A methionine juts from a helix of the target, a carrier domain-containing protein from Streptomyces, just past a histidine and a serine. The binder is an antibody Fv set against this patch. All structures and outcomes here are computed, not measured, so each change in binding reflects a model's view of that variant's interface.

Target: MKVSTQDQVAEVWRELLELDAVAVDQDFFELGGHSMLAVQVLYRLTEVTGVELALEDFFELGTIEEVAAELDRQRADRPAAELVFEGEL

Starting binder: VH: DVQLQESGPSLVKPSQTLSLTCSVTGDSVSSNPWSWIRKFPGNRLEYMGFVAFFDLTFYNPSLKSRISITRDTSKNQYYLDLNSVTTEDTATYYCANFSLEYWGQGTLVTVSA VL: DIVLTQSPATLSVTPGNSVSLSCRASQSVNRVLHWYQQKSHESPRLLIKYASTLESGIPSRFSGSGSGTDFTLSINSVETEDFGMYFCQQELALPLTFGGGTKLEIK

Modelled complex:
């Protein structure tokens, strides 16, 4: 069973911020995040999603739901050739 | 037991590129982000940037297109290149780990004609 | 950039007395403020992380307090090895920034 991008991002938040639960619309920095921790989050998100989100984009987005939506958007923007080989099989 | 050591020239002429090497022992350059910091005469410290996993970089906007930080994981080293230097780039240059807990001993680079 | 302003610029103290060093941020850095010591011809040494957490191996006479914009490093009963420069550093935002330093010197 495939987990949603939002669930993947939430798990990264919980692990790195050491929280039991997180609101998907609460700002990373209000939850105790900071710039160097954000770099670790980006590493984990690239590892689990395969999408390399820019550091500047992460700072502008700031929440689980916004980050997850952007990760989904970037995955959907793959070149049509990649979509043909991946999506039609 | 992490140790960092800077190496490179101590004198660089204006308009040239300042190139420094940081050698790391006791930890892997591939597993952590690694930083460059400089200290100007007068004790002002400036964070220059880092290189990290997947070659992710951050550069201080004050340095813009002049700076490049790269790494060689097979040698366990990372590098600073600062282009088009002026006398205002005279400083002691430090390499440091991500949390800025471990620092090299620093190397003074003088930019002079 | 987040500007950190340290005061005083210089503190003269007789060993055995206690001192407090101030760091003020231009905007809130929450508790993501660290303190360093730098002696002549040495690299910076991390003393306090996250405003108040003493780094391993640092003597207990050092302590930190504060949050938001106002932070204090306290040294209880200064010893001769404590003289040197002290810097605060914020890690909330990139670029990381440092205060201008406080020189602690013998009276």
């Amino acid at each position: 069973m495939k987990v949603s991008t939002q669930d993947q991002v939430a798990e990264v938040w919980r692990e790195l911020l050491e929280l039991d639960a997180v609101a998907v619309d609460q700002d990373f920095f209000e939850l105790g995040g900071h710039s160097m921790l954000a770099v670790q989050v980006l590493y984990r998100l690239t590892e689990v999603t395969g999408v390399e989100l820019a550091l500047e984009d992460f700072f502008e987005l700031g929440t689980i739901e916004e980050v997850a939506a952007e990760l989904d958007r970037q995955r959907a923007d793959r070149p049509a050739a990649e979509l043909v080989f991946e999506g039609e099989l | 037991d992490v140790q960092l050591q800077e190496s490179g020239p101590s004198l660089v002429k204006p308009s040239q590129t300042l190139s420094l090497t940081c050698s790391v022992t006791g930890d892997s350059v591939s597993s952590n982000p690694w930083s460059w910091i400089r200290k100007f005469p007068g004790n002002r410290l400036e964070y220059m940037g880092f290189v990290a996993f997947f070659d992710l970089t951050f550069y201080n906007p004050s340095l813009k297109s002049r700076i490049s930080i790269t790494r060689d994981t097979s040698k366990n080293q990372y590098y600073l290149d600062l282009n088009s230097v002026t006398t205002e780039d005279t400083a002691t240059y430090y390499c440091a780990n991500f949390s800025l807990e471990y620092w090299g001993q620093g190397t003074l680079v003088t930019v002079s004609a | 950039d987040i500007v950190l302003t340290q005061s005083p610029a210089t503190l003269s103290v007789t060993p055995g007395n206690s001192v407090s060093l101030s760091c003020r941020a231009s905007q809130s850095v929450n508790r993501v403020l660290h303190w360093y010591q730098q002696k002549s011809h040495e690299s910076p040494r991390l003393l306090i992380k996250y405003a108040s957490t003493l780094e391993s191996g640092i003597p207990s006479r050092f302590s930190g307090s504060g949050s938001g914009t106002d932070f204090t490093l306290s040294i209880n009963s200064v010893e001769t090895e404590d003289f040197g420069m002290y810097f605060c550093q914020q890690e909330l935002a990139l670029p990381l920034t440092f205060g201008g330093g406080t020189k602690l010197e013998i009276k």

Binder residues carry H: for the heavy chain or L: for the light, numbered sequentially along each chain. Target residues have no prefix, so H34 is the target's histidine. Each variant is compared with the baseline, the best design so far.

Say we engineer H:F98M into CDR-H3, where the phenylalanine rests against M36 and V39. Is the prediction a gain, a loss or no real change in binding?

Result: A predicted gain, and H:M98 joins the baseline. The methionine keeps M36 and trades V39 for Q40, while H:P33 picks up V39 and H:F50 reaches M36. A flexible chain may fit beside M36 more easily than a rigid ring, letting its neighbours settle.

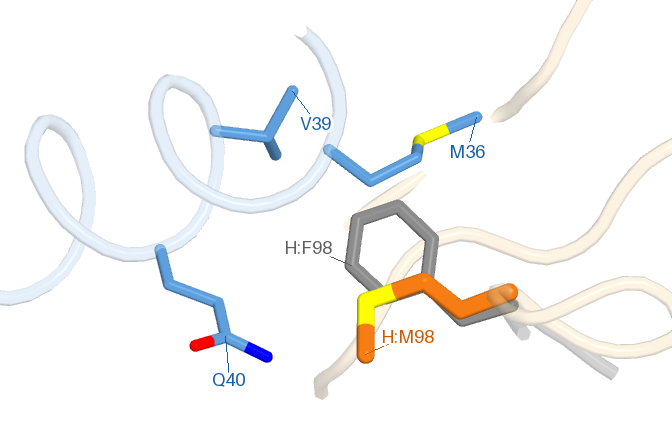
H:F98M beside M36, V39 and Q40, with the old side chain in gray, the new one in orange and target residues in blue. Each close-up shows one of several predicted models, with close polar atoms joined by dashes; the description keeps to bonds found in a majority of the models.

In CDR-L3, L:E91 hydrogen-bonds to H34 and S35 and touches M36, which L:L96 also meets. Is L:E91T with L:L96T a neutral change for predicted binding?

Result: No, it is predicted to be highly detrimental. The model cannot place the binder with confidence. Threonine is probably too short to replace glutamate's reach or leucine's greasy surface, though either mutation could be responsible.

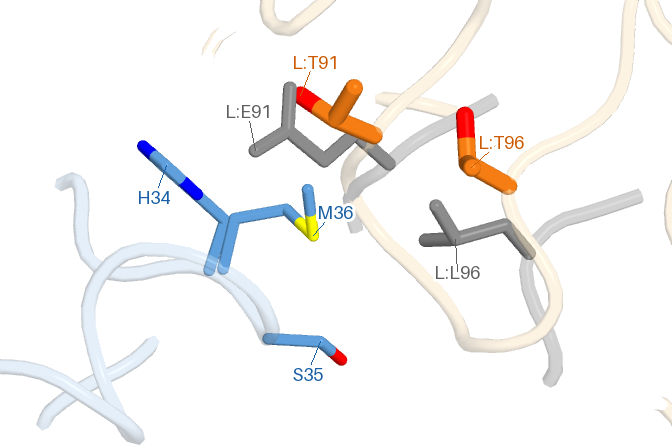
L:E91T and L:L96T with H34, S35 and M36.

In CDR-H2, H:F50 covers M36 and V39, and H:F53 lies across V39, L42 and Y43. How do H:F50G and H:F53I together affect expected affinity?

Result: Expected affinity falls sharply, and again no reliable binding arrangement emerges. Removing both rings plausibly strips too much cover from the hydrophobic face of this helix.

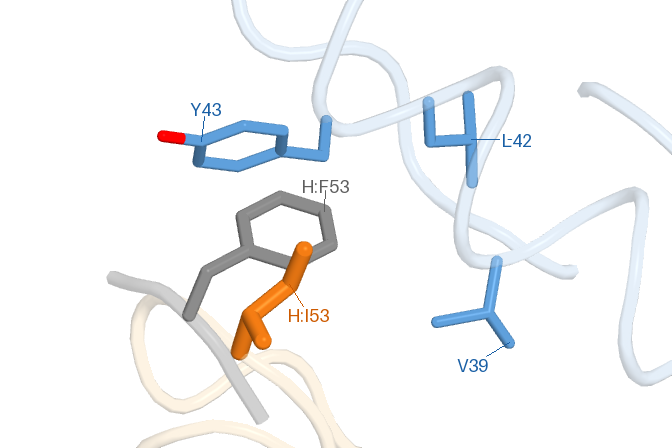
H:F53I with V39, L42 and Y43.

H:F54 in CDR-H2 touches Y43 and T46, and L:Y50 in CDR-L2 leans on H34. Judge H:F54L with L:Y50F: does modelled binding drop?

Result: No, it is predicted to climb, and both mutations are carried forward. H:L54 shifts to E52, L:F50 stays against H34 without the hydroxyl, and H:M98 lets go of Q40. These contacts do not readily explain the gain or show which mutation earns it.

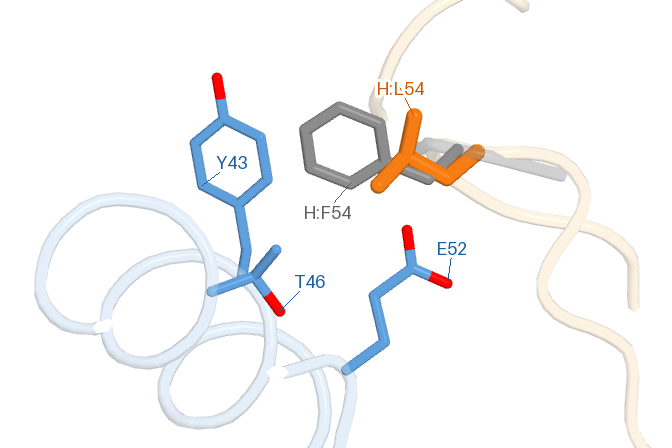
H:F54L with Y43, T46 and E52.

H:F53 still spans V39, L42 and Y43. Does H:F53N strengthen predicted binding?

Result: No, predicted binding weakens. Asparagine retains only Y43, H:P33 loses V39, and H:L54 moves from E52 to T46. A small polar amide seems a poor cover for valine and leucine.

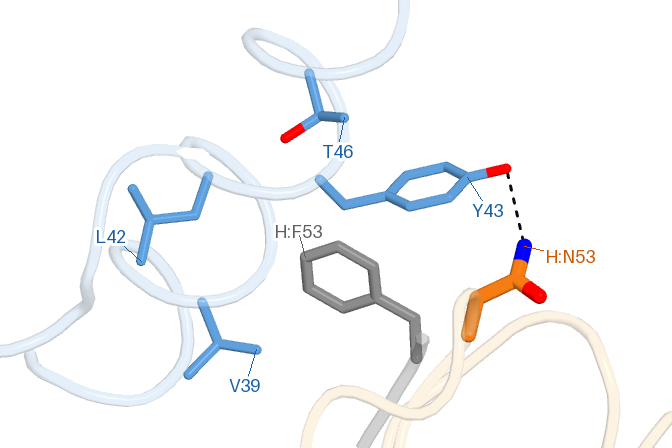
H:F53N with V39, L42, Y43 and T46.

L:V32 in CDR-L1 sits against H34, while L:E91 engages H34, S35 and M36. Is a gain, a loss or no change expected from L:V32Y with L:E91T?

Result: A large predicted loss, with no trustworthy placement of the binder. Both variants containing L:E91T fare this way, which casts suspicion on it, but tyrosine could also crowd the loop around H34.

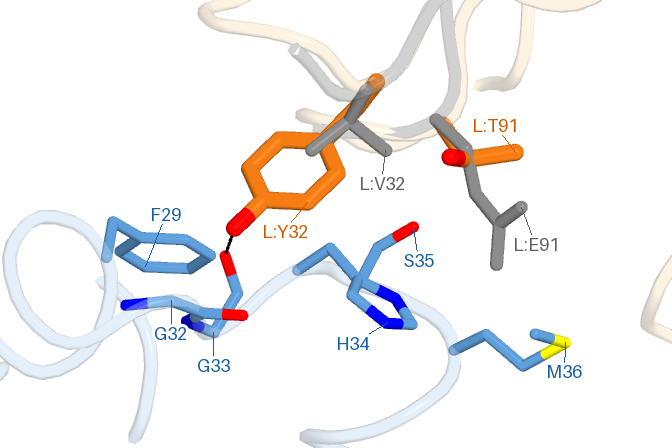
L:V32Y and L:E91T near F29, H34, S35 and M36.

Say we engineer H:M98F into the baseline, where the methionine now contacts only M36. What happens to predicted binding?

Result: A predicted loss. The restored ring also touches M36, so the contacts alone do not explain the difference. Methionine's pliable shape may simply fit better.

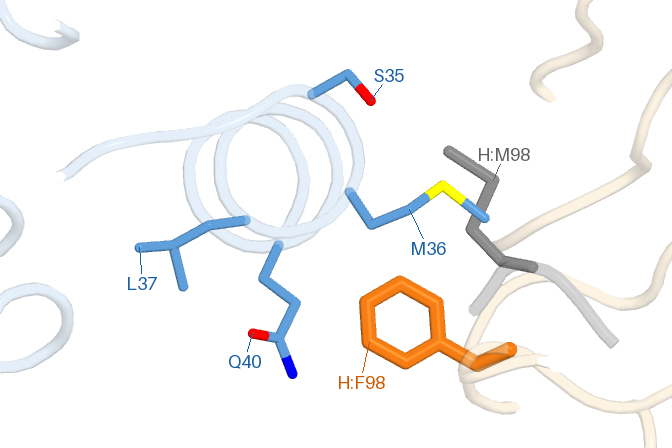
H:M98F with S35, M36, L37 and Q40.

H:S99 in CDR-H3 has no lasting contact with the target, and L:A93 in CDR-L3 only grazes S35. Is H:S99G with L:A93L neutral for modelled binding?

Result: No, it is predicted to be beneficial, and both enter the baseline. L:L93 reaches F59, H:G99 brushes M36, and H:M98 regains Q40. Leucine offers a natural hydrophobic partner for F59, while glycine may let CDR-H3 relax. Their shares of the gain cannot be separated.

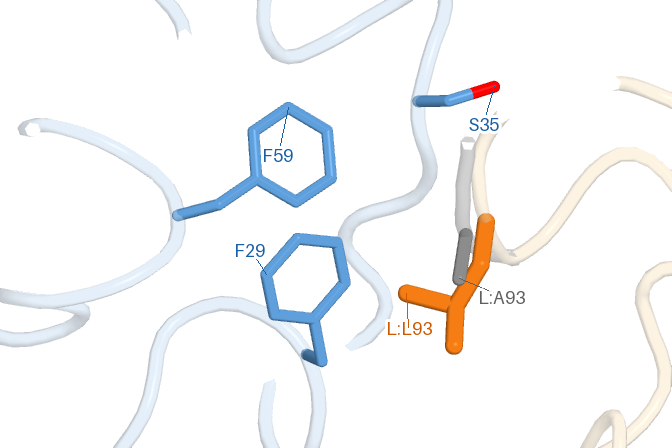
L:A93L with F29, S35 and F59.

In CDR-L3, L:L94 touches S35 and F59, and L:L96 touches M36. What is the expected effect of L:L94V with L:L96I on affinity?

Result: Expected affinity decreases steeply. L:V94 keeps only F59, and L:I96 leaves M36 and just skims S35. H:P33 loses M36 and V39, H:M98 swaps Q40 for V39, and H:F50 gains L55. Both replacements are hydrophobic but branch close to the backbone, so shape probably matters as well as greasiness.

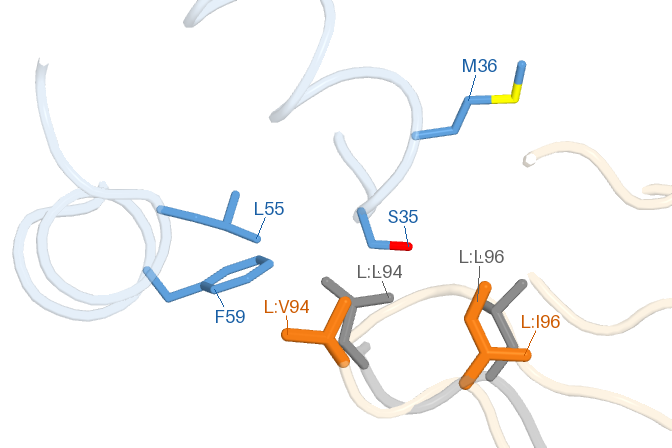
L:L94V and L:L96I with S35, M36, L55 and F59.

H:A52 in CDR-H2 makes only glancing contact with V39. Judge the H:A52W variant: does predicted binding drop?

Result: Yes, it is predicted to drop a long way. Tryptophan reaches V39, L42 and Y43, but H:F53 loses V39 and L42, and H:P33 loses M36. The bulky ring appears to displace a neighbour that already serves this surface.

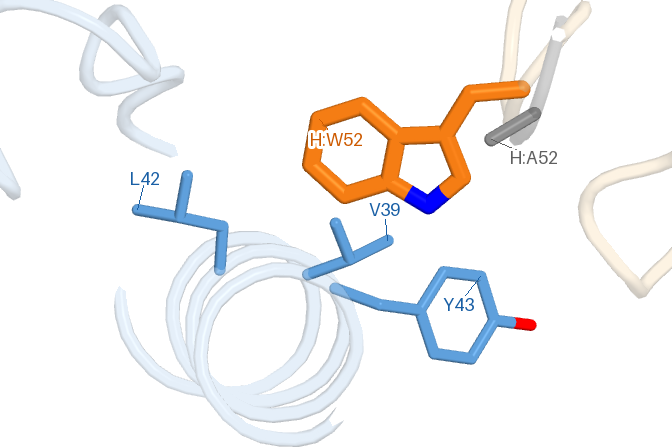
H:A52W with V39, L42 and Y43.

H:F53 rests on V39, L42 and Y43, and L:F50 on H34. Does H:F53W with L:F50S strengthen modelled binding?

Result: No, modelled binding becomes much weaker. Tryptophan keeps V39 and Y43 but misses L42, and serine makes no stable contact. The hydrogen bond from L:E91 to H34 disappears, as does the contact of H:P33 with M36. The ring at L:50 may help hold H34 in position, though a poorly fitting tryptophan could also be at fault.

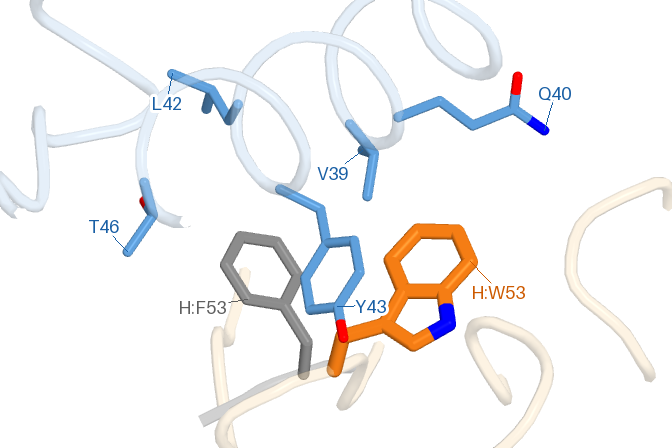
H:F53W with V39, Q40, L42, Y43 and T46.

Take H:F53, on V39, L42 and Y43, and L:E91, on H34, S35 and M36. Does the model predict a gain, a loss or no change from H:F53A with L:E91P?

Result: A heavy predicted loss. Alanine keeps Y43 and adds a backbone hydrogen bond to it, but gives up V39 and L42. Proline retains backbone-to-backbone bonding with S35, yet loses the other bond to S35 along with H34 and M36. It has neither a carboxylate nor a backbone NH, which likely compounds the missing heavy-chain ring.

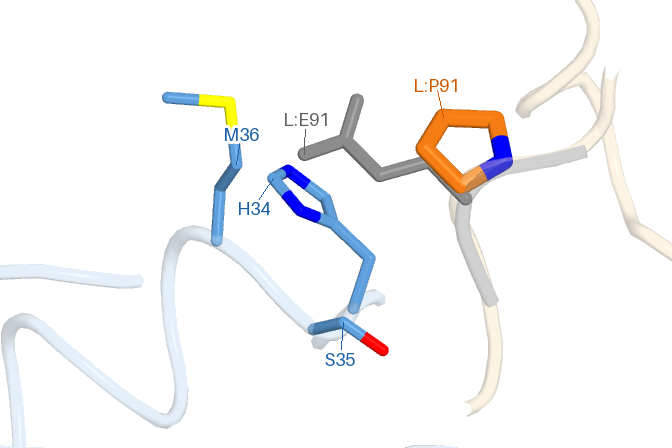
L:E91P with H34, S35 and M36.

Say we engineer H:V29I into CDR-H1, where the valine has no consistent target contact, and L:V32I into CDR-L1, where it meets H34. Which way does predicted binding move?

Result: No real change is predicted, and the baseline stands. H:I29 stays off the target and L:I32 keeps H34, though L:L92 loses touch with that histidine. The extra carbons seem to be tolerated without adding anything useful.

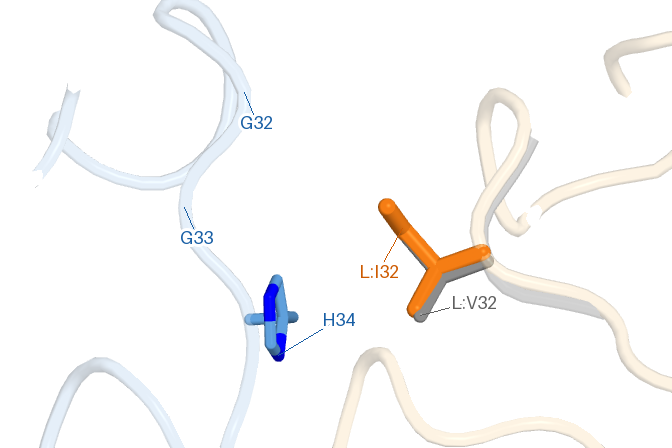
L:V32I with G32, G33 and H34.

In the current baseline, H:F50 touches V39. Is H:F50I neutral as far as expected binding goes?

Result: No, it is predicted to be very damaging. Isoleucine meets M36 instead, and H:L54 gains T46, but H:P33 loses M36, H:F53 loses L42 and H:F58 loses L55. This spread of losses suggests that the ring braces the surrounding heavy-chain surface.

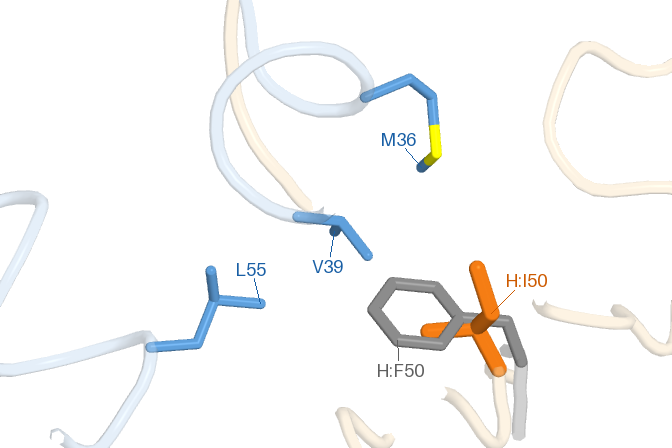
H:F50I with M36, V39 and L55.

With H:F50 on V39 and L:L93 on F59, how does H:F50T with L:L93V affect computed affinity?

Result: Computed affinity decreases greatly. Valine keeps F59 and adds F29, but threonine has no steady hold on the target. H:P33 loses V39 and H:F53 loses L42, while H:L54 moves to Y43 and T46 and H:L56 takes over E52. Given the outcome of H:F50I alone, the missing ring is the likelier cause.

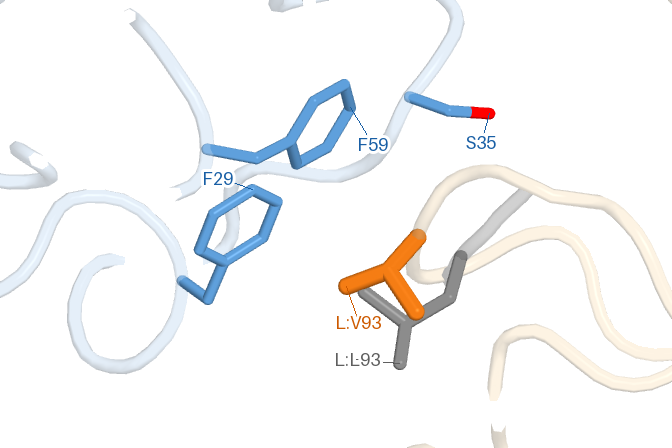
L:L93V with F29, S35 and F59.

L:L94 lies against S35 and F59. Judge the L:L94Y variant: is binding expected to drop?

Result: Yes, a steep drop is expected. Tyrosine keeps S35 but exchanges F59 for M36. L:L93 also loses F59, H:F58 loses L55, and L:E91 loses its hydrogen bond to H34. The larger side chain probably pushes its neighbours out of position.

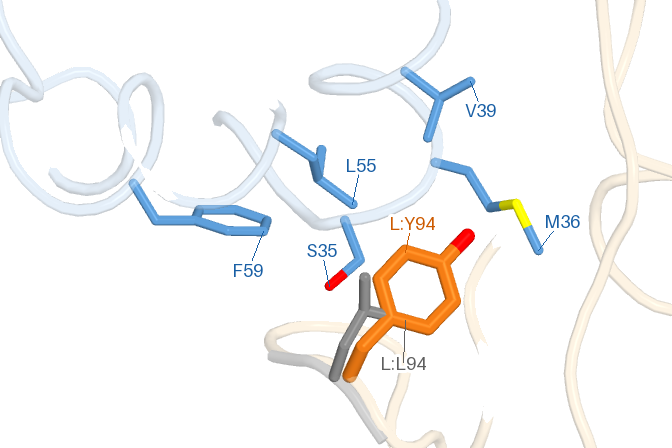
L:L94Y with S35, M36, V39, L55 and F59.

H:L54 contacts E52, and L:L93 contacts F59. Does H:L54F with L:L93S strengthen predicted binding?

Result: No, predicted binding gets weaker. Phenylalanine returns to Y43 and T46, while serine leaves F59 and only brushes S35. Losing hydrophobic cover on F59 is a plausible cost, but the change at H:54 may contribute too.

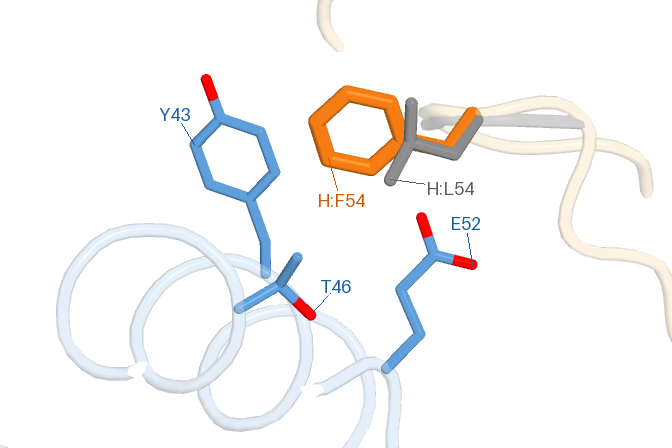
H:L54F with Y43, T46 and E52.

H:M98 now has H:G99 beside it and touches M36 and Q40. In this setting, is a gain, a loss or no change predicted from H:M98F?

Result: A predicted loss. Phenylalanine meets the same target residues, but H:P33 loses M36. Methionine comes out ahead in every comparison here, perhaps because its flexibility lets neighbouring side chains close around the target.

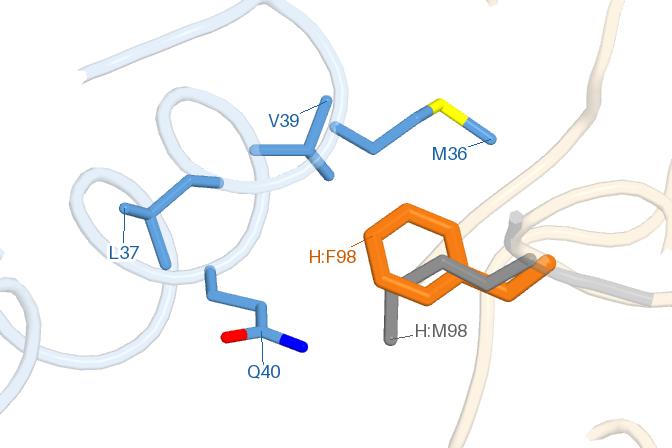
H:M98F with M36, L37, V39 and Q40.

The best design carries H:F54L, H:F98M, H:S99G, L:Y50F and L:A93L. It is predicted to bind far better than the starting binder, although confidence in its modelled interface is only moderate.

Final binder: VH: DVQLQESGPSLVKPSQTLSLTCSVTGDSVSSNPWSWIRKFPGNRLEYMGFVAFLDLTFYNPSLKSRISITRDTSKNQYYLDLNSVTTEDTATYYCANMGLEYWGQGTLVTVSA VL: DIVLTQSPATLSVTPGNSVSLSCRASQSVNRVLHWYQQKSHESPRLLIKFASTLESGIPSRFSGSGSGTDFTLSINSVETEDFGMYFCQQELLLPLTFGGGTKLEIK

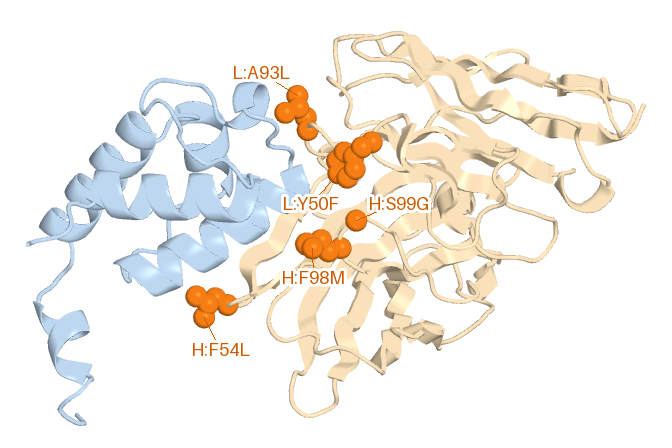
The whole final complex, with the target in pale blue, the binder in pale orange and side chains that differ from the start as orange spheres.

For this target, the predictions favor closely fitted hydrophobic side chains around a small polar anchor. On the helix bearing M36, V39, L42 and Y43, they favor flexible methionine at H:98, phenylalanine at H:50 and H:53, and a small residue at H:52. H:P33 and L:L96 complete the cover on M36, and H:F58 meets L55.

At H34 and S35, the favored arrangement keeps the hydrogen bonds of L:E91 and the backbone of L:L92, with a ring at L:50 and a modest aliphatic residue at L:32. L:N30 bonds to the backbone of F29 nearby, and leucines at L:93 and L:94 cover F59. The support for H:L54, H:G99, L:F50, L:E91, L:L93 and L:L96 comes only from paired mutations, so their individual roles are less certain.

The predictions argue against replacing the rings at H:50 and H:53, shortening L:E91, or forcing large aromatics into H:52 or L:94. A new contact appears to be worth little when it costs the neighbouring residues theirs.